User: The target is UPF0225 protein E2I14_16750, with this sequence: MAKSNQALDCPCGTGKKFEQCCGVYLSGQELAPNALALMRSRYTAYVMEDQAYLQKTWHASTRPAVQLDQQESCKWLGLTIVAQQQDAQHGTVEFIAKYKVNGRAQRLHEKSNFVLEDGAWLYVDGVFPDQ

The starting nanobody, numbered sequentially rather than by an antibody scheme, is: QVKLEESGGGLVQAGGSLRLSCAASGSTRSIFREGWFRQAPGKEREFVADIIISHPLKYYADSVKGRFTIYRDNYKNTVYLQMNSLKPEDTAVYYCNARLSGSTLNYWGQGTQVTVSS

Here is the predicted structure of the unmutated complex.
């Protein structure tokens, strides 16, 4: 695969290169150290269609029963962090992710909940302020 | 409290189509996930499809992929299941389900019968 010879900007929008940002988490070299890092890495996993990482980092109590249907892919356009809060075992991240499906621009505005279990941060669920 | 009300079931010939609706009312702003399950006579309730609110991606059981489509009308607080190319094996009571953010509680509708005749 030819793309790996050039440094890619991380899709999550930190300004860092992928391999020095979300790539260390997606590859399994490191665990995300906090809720924000986990959230950014999950966004990057959506962009890169890394379903294994999404499943691995999703709390079992809320995880979808089946893997993502490939025919419903979208094009992600960017991520904005609105707010974040974290303590030792819980965190929230509010973000806006823009995407396009069938040529129509859409946005996902979510305040997501995260927990630390057995040394790993996990996505649990969220609320949607635009609702 | 969230109340779910299904509609759109009925009798249809194999190869036909139906659209199920599930209207949500009450404390709907906390809904995180909505979906459809079904239960055929003598079988356990099985997952059909679900959607996480505002997420673009949807999840389907293998037995319905390519034939069923889940989607939501946020204006009406209603989730739909478009069922195409129906088979006798799709005969079941279809239940709407909602899961709230921050809660282990699941809300279920009363169910709507879908019968697919050969």
């Amino acid at each position: 695969m030819a793309k790996s010879n050039q440094a890619l900007d991380c899709p999550c929008g930190t300004g860092k290169k992928f391999e020095q940002c979300c790539g260390v988490y997606l590859s399994g070299q490191e665990l995300a150290p906090n809720a924000l890092a986990l959230m950014r890495s999950r966004y990057t996993a959506y962009v890169m269609e890394d379903q294994a990482y999404l499943q691995k980092t999703w709390h079992a109590s809320t995880r979808p029963a089946v893997q993502l249907d490939q025919q419903e892919s979208c094009k992600w356009l960017g991520l904005t962090i609105v707010a974040q809060q974290q303590d030792a075992q819980h965190g929230t991240v509010e973000f806006i992710a823009k995407y396009k499906v069938n040529g129509r621009a859409q946005r996902l505005h979510e305040k997501s909940n995260f927990v630390l279990e057995d040394g790993a941060w996990l996505y649990v669920d969220g609320v949607f302020p635009d609702q | 409290q969230v109340k779910l009300e299904e509609s759109g079931g009925g009798l249809v010939q194999a190869g036909g189509s139906l659209r199920l609706s599930c209207a949500a009312s009450g404390s709907t702003r906390s809904i995180f996930r909505e979906g459809w399950f079904r239960q055929a006579p003598g079988k356990e309730r099985e997952f059909v499809a679900d959607i996480i609110i505002s997420h673009p991606l949807k999840y389907y059981a293998d037995s319905v992929k390519g034939r069923f489509t889940i989607y939501r009308d946020n204006y009406k607080n209603t989730v739909y299941l478009q069922m195409n190319s129906l088979k006798p094996e799709d005969t079941a009571v279809y239940y709407c389900n909602a899961r709230l953010s921050g809660s282990t509680l699941n809300y279920w509708g009363q169910g709507t019968q879908v019968t697919v005749s050969s």

Advisor: All structures and binding changes here are computed predictions, unconfirmed by measurement.

User: Binder I52, in CDR2, rests against target W58. Is I52E enhancing, neutral or detrimental for affinity?

Advisor: Neutral, by prediction, so the starting design remains the baseline. E52 still contacts W58, perhaps through the nonpolar stem of its side chain.

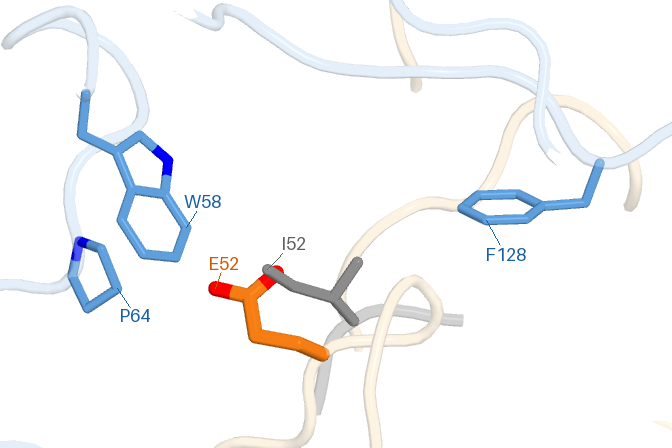
I52E, with the old side chain gray, the new one orange, and target W58, P64 and F128 blue. Each close-up shows one of several predicted models, with close polar atoms joined by dashes; the text goes by what most predictions agree on, which may be fewer bonds.

User: Binder F32, in CDR1, lies on target strand residues Y123, D125 and G126, and on F128. Is a mutant combining F32M and I52R worse than the baseline?

Advisor: Yes, it is predicted to be far worse. The mutant cannot be placed reliably on the target, so no contacts explain why.

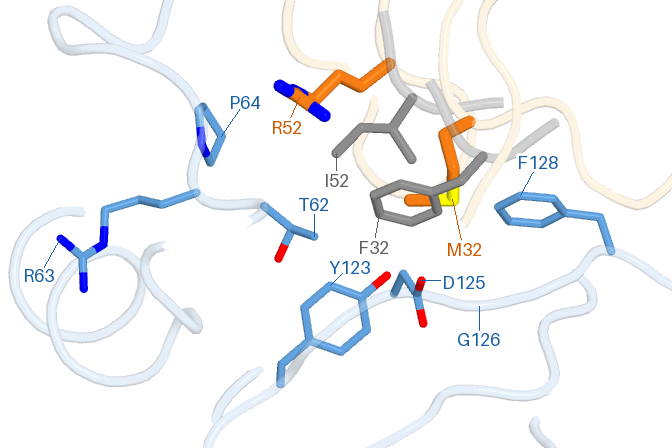
F32M and I52R, with target Y123, D125, G126 and F128.

User: Binder I53 touches target F128 and Q131, while S101, in CDR3, hydrogen-bonds to target D125 and the G126 backbone. Is I53P with S101A likely to hurt?

Advisor: No, it is expected to help, and this becomes the baseline. P53 keeps F128, which binder I52 now also reaches, while A101 only grazes the target. Proline may stiffen CDR2 favorably, but neither mutation can be credited alone.

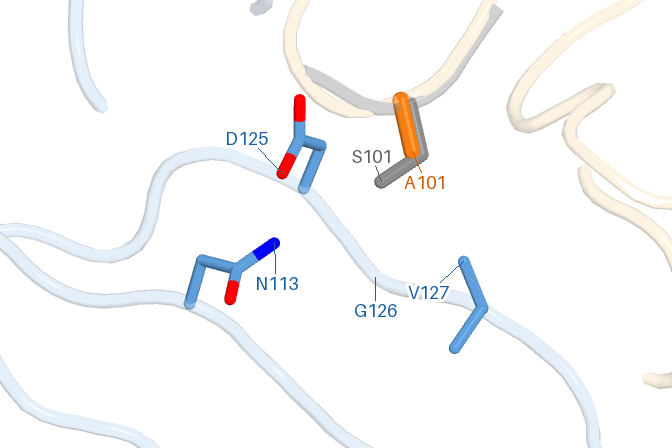
S101A, with target D125, G126 and V127.

User: Binder T28, in CDR1, brushes target Q131, and P53 sits on target F128. How would you classify T28N with P53V?

Advisor: Neutral in the model, so the baseline stays. N28 makes no lasting contact, and V53 touches F128 and Q131, suggesting that another compact nonpolar residue can replace proline.

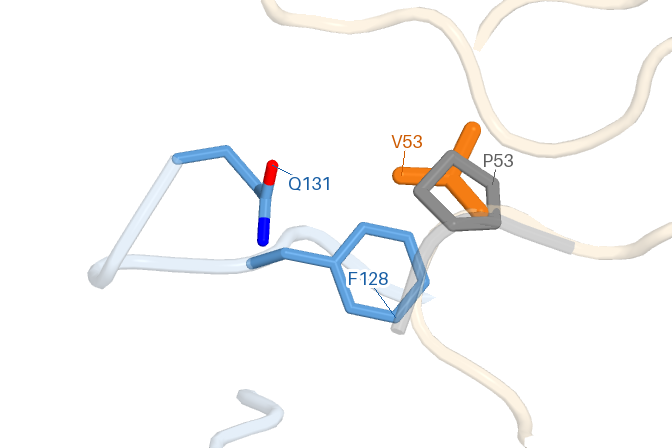
P53V, with target F128 and Q131.

User: Binder H55, in CDR2, contacts target L108 and F128 and hydrogen-bonds to E110. Does H55M bind worse than the baseline?

Advisor: Yes, far worse by prediction. M55 touches target Y46 and L108 but loses the E110 bond, and binder F32 and I52 lose F128. Histidine probably supplies both a flat packing surface and a donor for the carboxylate, whereas methionine offers neither.

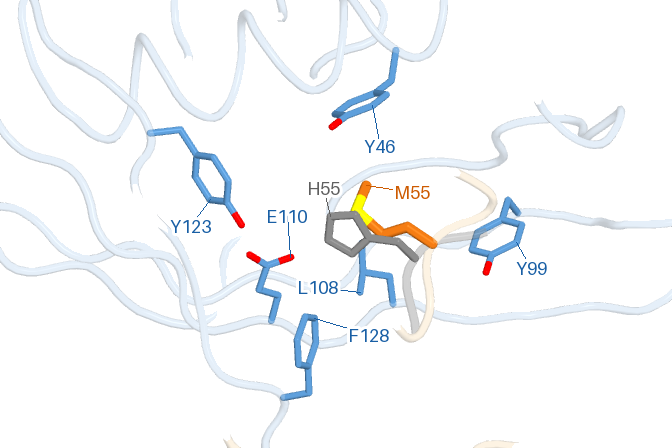
H55M, with target Y46, L108, E110 and F128.

User: Binder R33 in CDR1 and R99 in CDR3 hydrogen-bond to the target backbone at T62 and S61, respectively. Would R33F with R99Q harm the interaction?

Advisor: Yes, the expected harm is large. F33 leans on target T62 and P64, while Q99 has no stable partner. Both bonds disappear, but that need not be the cause, since a rigid ring might simply suit this loop poorly.

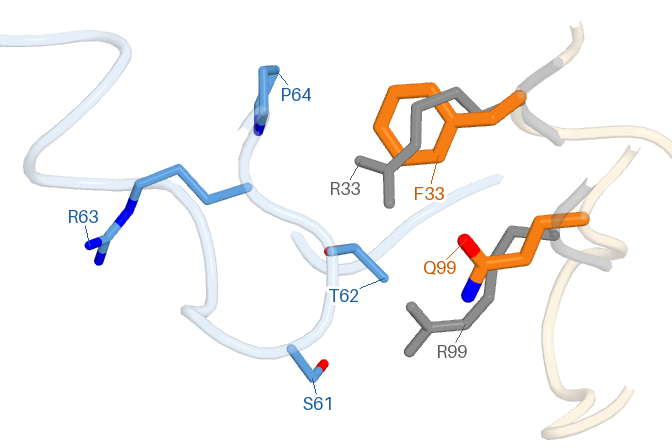
R33F and R99Q, with target S61, T62 and P64.

User: In CDR2, binder K58 forms a salt bridge with target E72 and a backbone bond with D69. Binder Y59 contacts target W58, P64, V66, Q67 and L68. What is the effect of K58Y with Y59F?

Advisor: Strongly detrimental, as modelled. Y58 only skims target Q71 and E72, while F59 retains P64, V66 and L68. Losing the charge pair is a plausible cause, though the missing tyrosine hydroxyl could also matter.

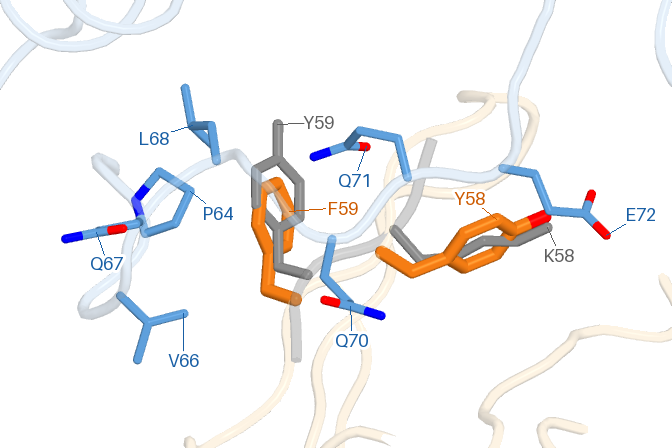
K58Y and Y59F, with target P64, V66, L68 and E72.

User: Binder R33 bonds to the target's T62 backbone, and A101 grazes target D125, G126 and V127. Is R33A with A101H a weaker binder?

Advisor: Yes, it is computed to be much weaker. A33 disengages, and binder R99 loses its bond to target S61. H101 hydrogen-bonds to target N113 and D125 and touches V127. These gains may not repay the space left at 33 or the added bulk at 101.

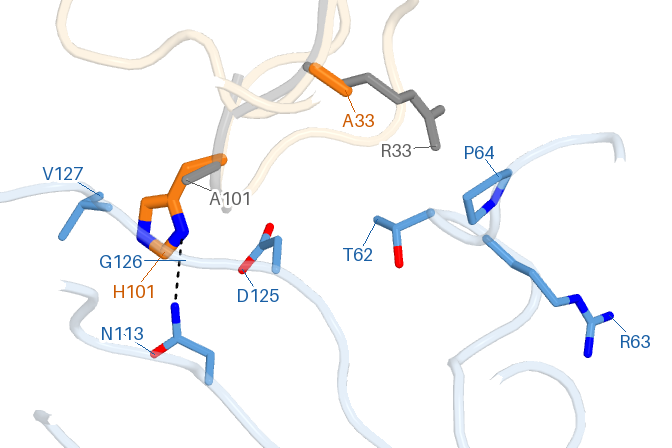
R33A and A101H, with target T62, N113, D125 and V127.

User: Binder I31, in CDR1, just reaches target F128, and L57, in CDR2, rests on target L68. Is I31W with L57I likely to hurt?

Advisor: Yes, predicted binding falls. W31 still hardly meets F128, while I57 trades L68 for target Y46 and Q70. Branching nearer the backbone may fit less well, although the tryptophan could share the blame.

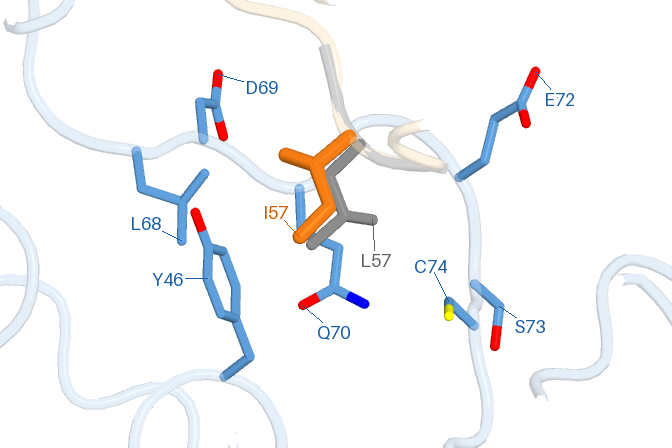
L57I, with target Y46, L68 and Q70.

User: Binder R29, in CDR1, makes only glancing contact with target Q131. Is R29Q enhancing, neutral or detrimental?

Advisor: Predicted to be neutral, and it is not kept. Q29 merely brushes target V127, so this side chain probably contributes little.

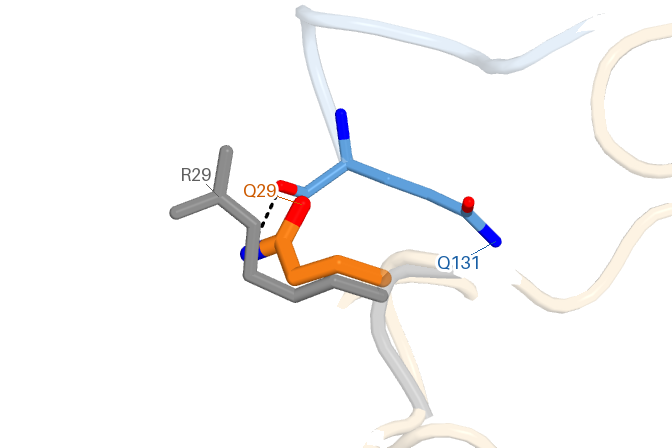
R29Q, with target Q131.

User: Binder I52 now touches both target W58 and F128. Is I52N worse than the baseline?

Advisor: Yes, modelled binding is far worse. N52 keeps F128 but loses W58, and binder H55 loses its bond to target E110. The tolerated glutamate keeps W58, so reaching that ring may matter more than being strictly nonpolar.

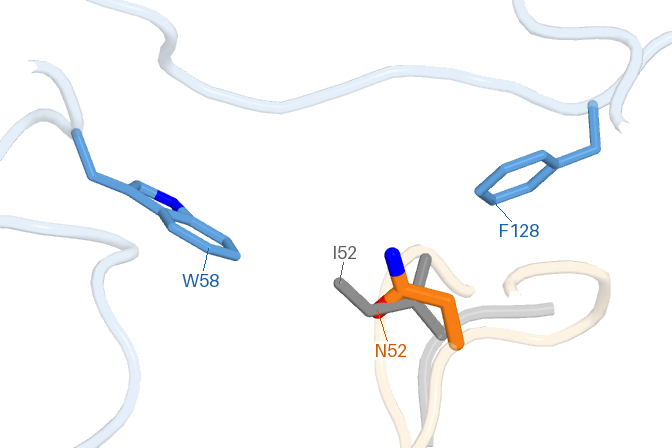
I52N, with target W58 and F128.

User: Binder H55 engages target L108, E110 and F128, and its neighbor P56 nestles against target C74, W76 and Y99. Would H55R with P56I weaken the interaction?

Advisor: Yes, it is expected to. R55 gives up those partners and only grazes target E72, while I56 keeps W76 and Y99 but loses C74. The missing E110 bond may again contribute, though the mutations cannot be separated.

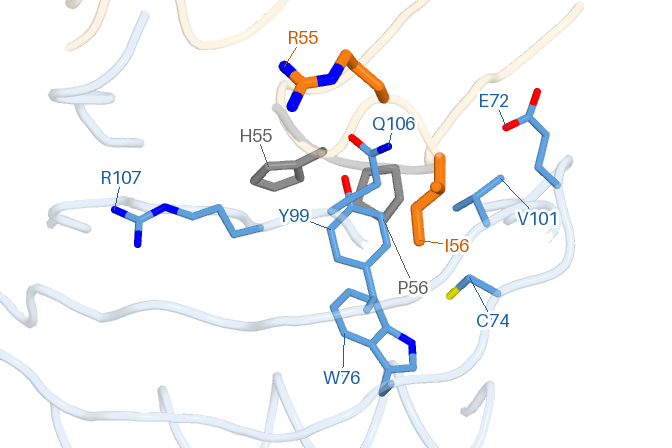
H55R and P56I, with target E72, C74, W76 and Y99.

User: How would you classify R33I alone, which replaces the binder arginine bonded to the target's T62 backbone?

Advisor: Neutral by prediction, so the baseline keeps R33. I33 lightly touches target P64, and both the T62 bond and binder R99's bond to target S61 vanish. These bonds therefore seem dispensable, and their loss alone probably does not explain the earlier double mutants.

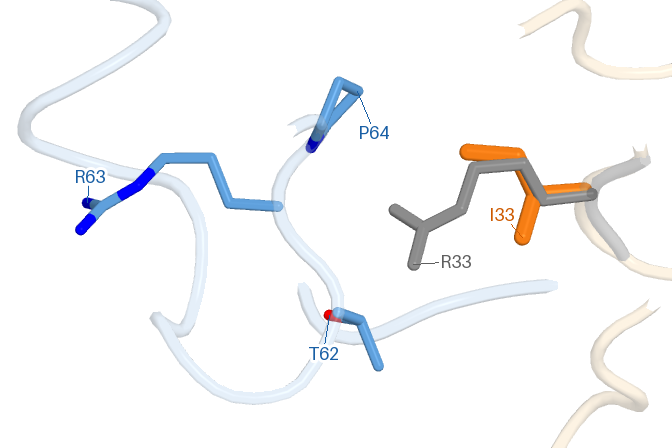
R33I, with target T62, R63 and P64.

User: Binder S54 hydrogen-bonds through its backbone to target Y99, and P56 meets target C74, W76 and Y99. Does S54D with P56V bind worse?

Advisor: Yes, far worse in the model. D54 keeps the bond and touches target L108, while V56 swaps C74 for target Y46. Binder F32 and I52 both lose target F128, suggesting that the new charge or the loss of proline's rigidity disturbs nearby packing.

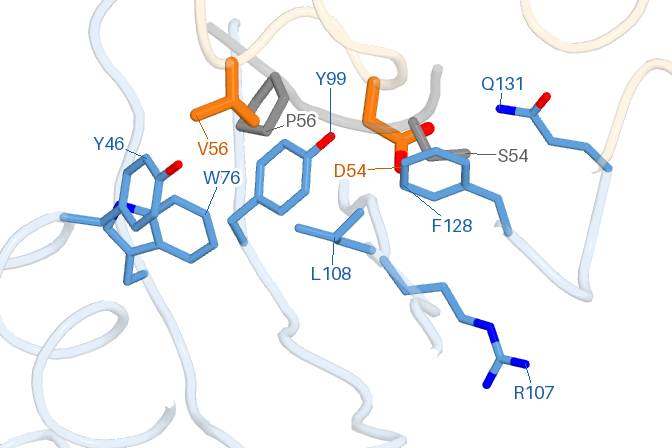
S54D and P56V, with target Y46, W76, Y99 and L108.

User: Binder F32 covers target Y123, D125, G126 and F128. Is F32W likely to hurt?

Advisor: Yes, predicted binding drops sharply. Yet W32 keeps those partners, adds target W58 and T62, and hydrogen-bonds to Y123. The contacts do not explain the drop, though the larger ring might crowd the site.

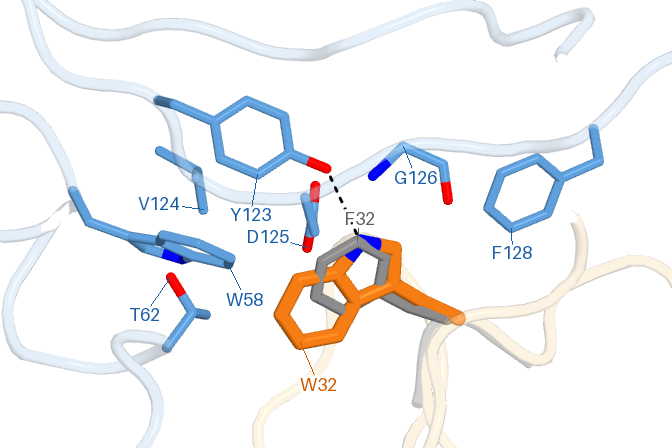
F32W, with target W58, T62, Y123 and F128.

User: Binder L57 lies against target L68. Is L57M enhancing, neutral or detrimental?

Advisor: Enhancing, by prediction, and it joins the baseline. M57 keeps L68 and adds Y46 on a target helix. Target D69 gains a salt bridge with binder K65 but also sits near the like charge of binder D62. The mutant containing L57I gains Y46 and that bridge too, so methionine's advantage may be a flexible chain that spans Y46 and L68 together.

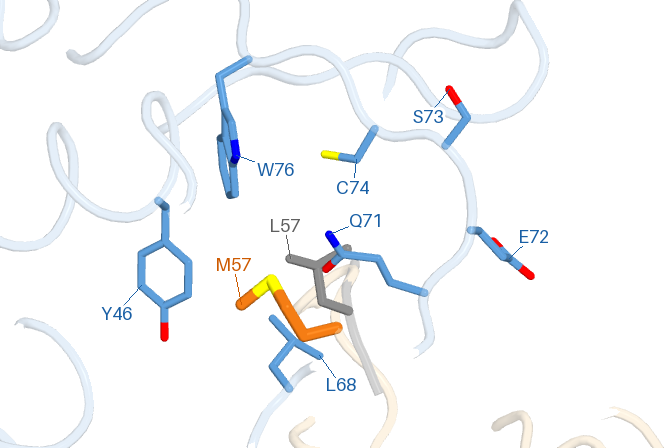
L57M, with target Y46 and L68.

User: Binder P56 sits against target C74, W76 and Y99, and binder Y59 lies along target P64, V66 and L68. Does P56R with Y59W bind worse than the baseline?

Advisor: Yes, it is predicted to bind far worse. R56 gains a salt bridge and hydrogen bonds with target E72 but loses W76, while W59 loses V66. Binder I52 and P53 also come away from target F128. Either larger side chain may disrupt nonpolar packing that the new polar bonds cannot replace.

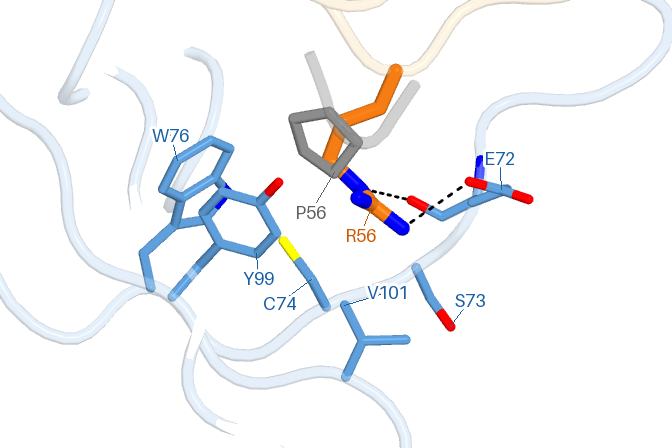
P56R, with target E72, C74, W76 and Y99.

User: Which design is best overall?

Advisor: The one carrying I53P, L57M and S101A, which has a confidently modelled interface and is predicted to bind far better than the start: QVKLEESGGGLVQAGGSLRLSCAASGSTRSIFREGWFRQAPGKEREFVADIIPSHPMKYYADSVKGRFTIYRDNYKNTVYLQMNSLKPEDTAVYYCNARLAGSTLNYWGQGTQVTVSS

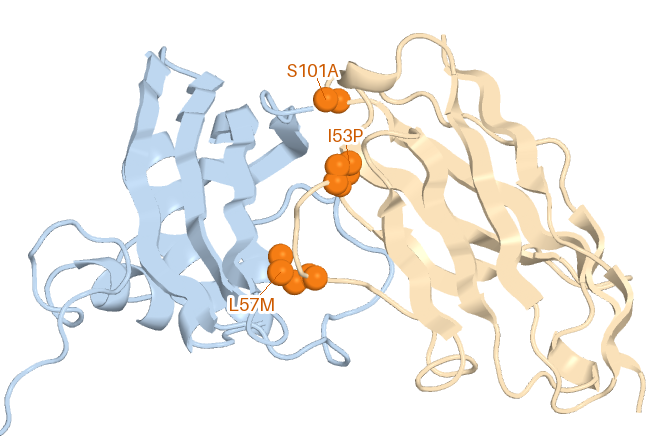
The whole complex, with the target pale blue, the binder pale orange and the mutated side chains as orange spheres.

User: What does this target want from a binder?

Advisor: The predictions favor a closely fitted CDR2, supported by binder F32 on the target surface from Y123 to F128. Binder position 52 should reach target W58, and 53 suits a compact nonpolar residue against target F128. Histidine is favored at 55 for target E110, and methionine at 57 for target Y46 and L68.

Less certainly, because they change only in double mutants, the predictions favor proline at 56 against target W76 and Y99, lysine at 58 opposite target E72, tyrosine at 59 along the target loop from P64 to L68, and a small residue at 101.

Binder positions 28 and 29 appear tolerant, and 33 accepts isoleucine. The predictions argue against tryptophan at 32, asparagine at 52 and methionine at 55, and against assuming that extra contacts or hydrogen bonds mean tighter binding.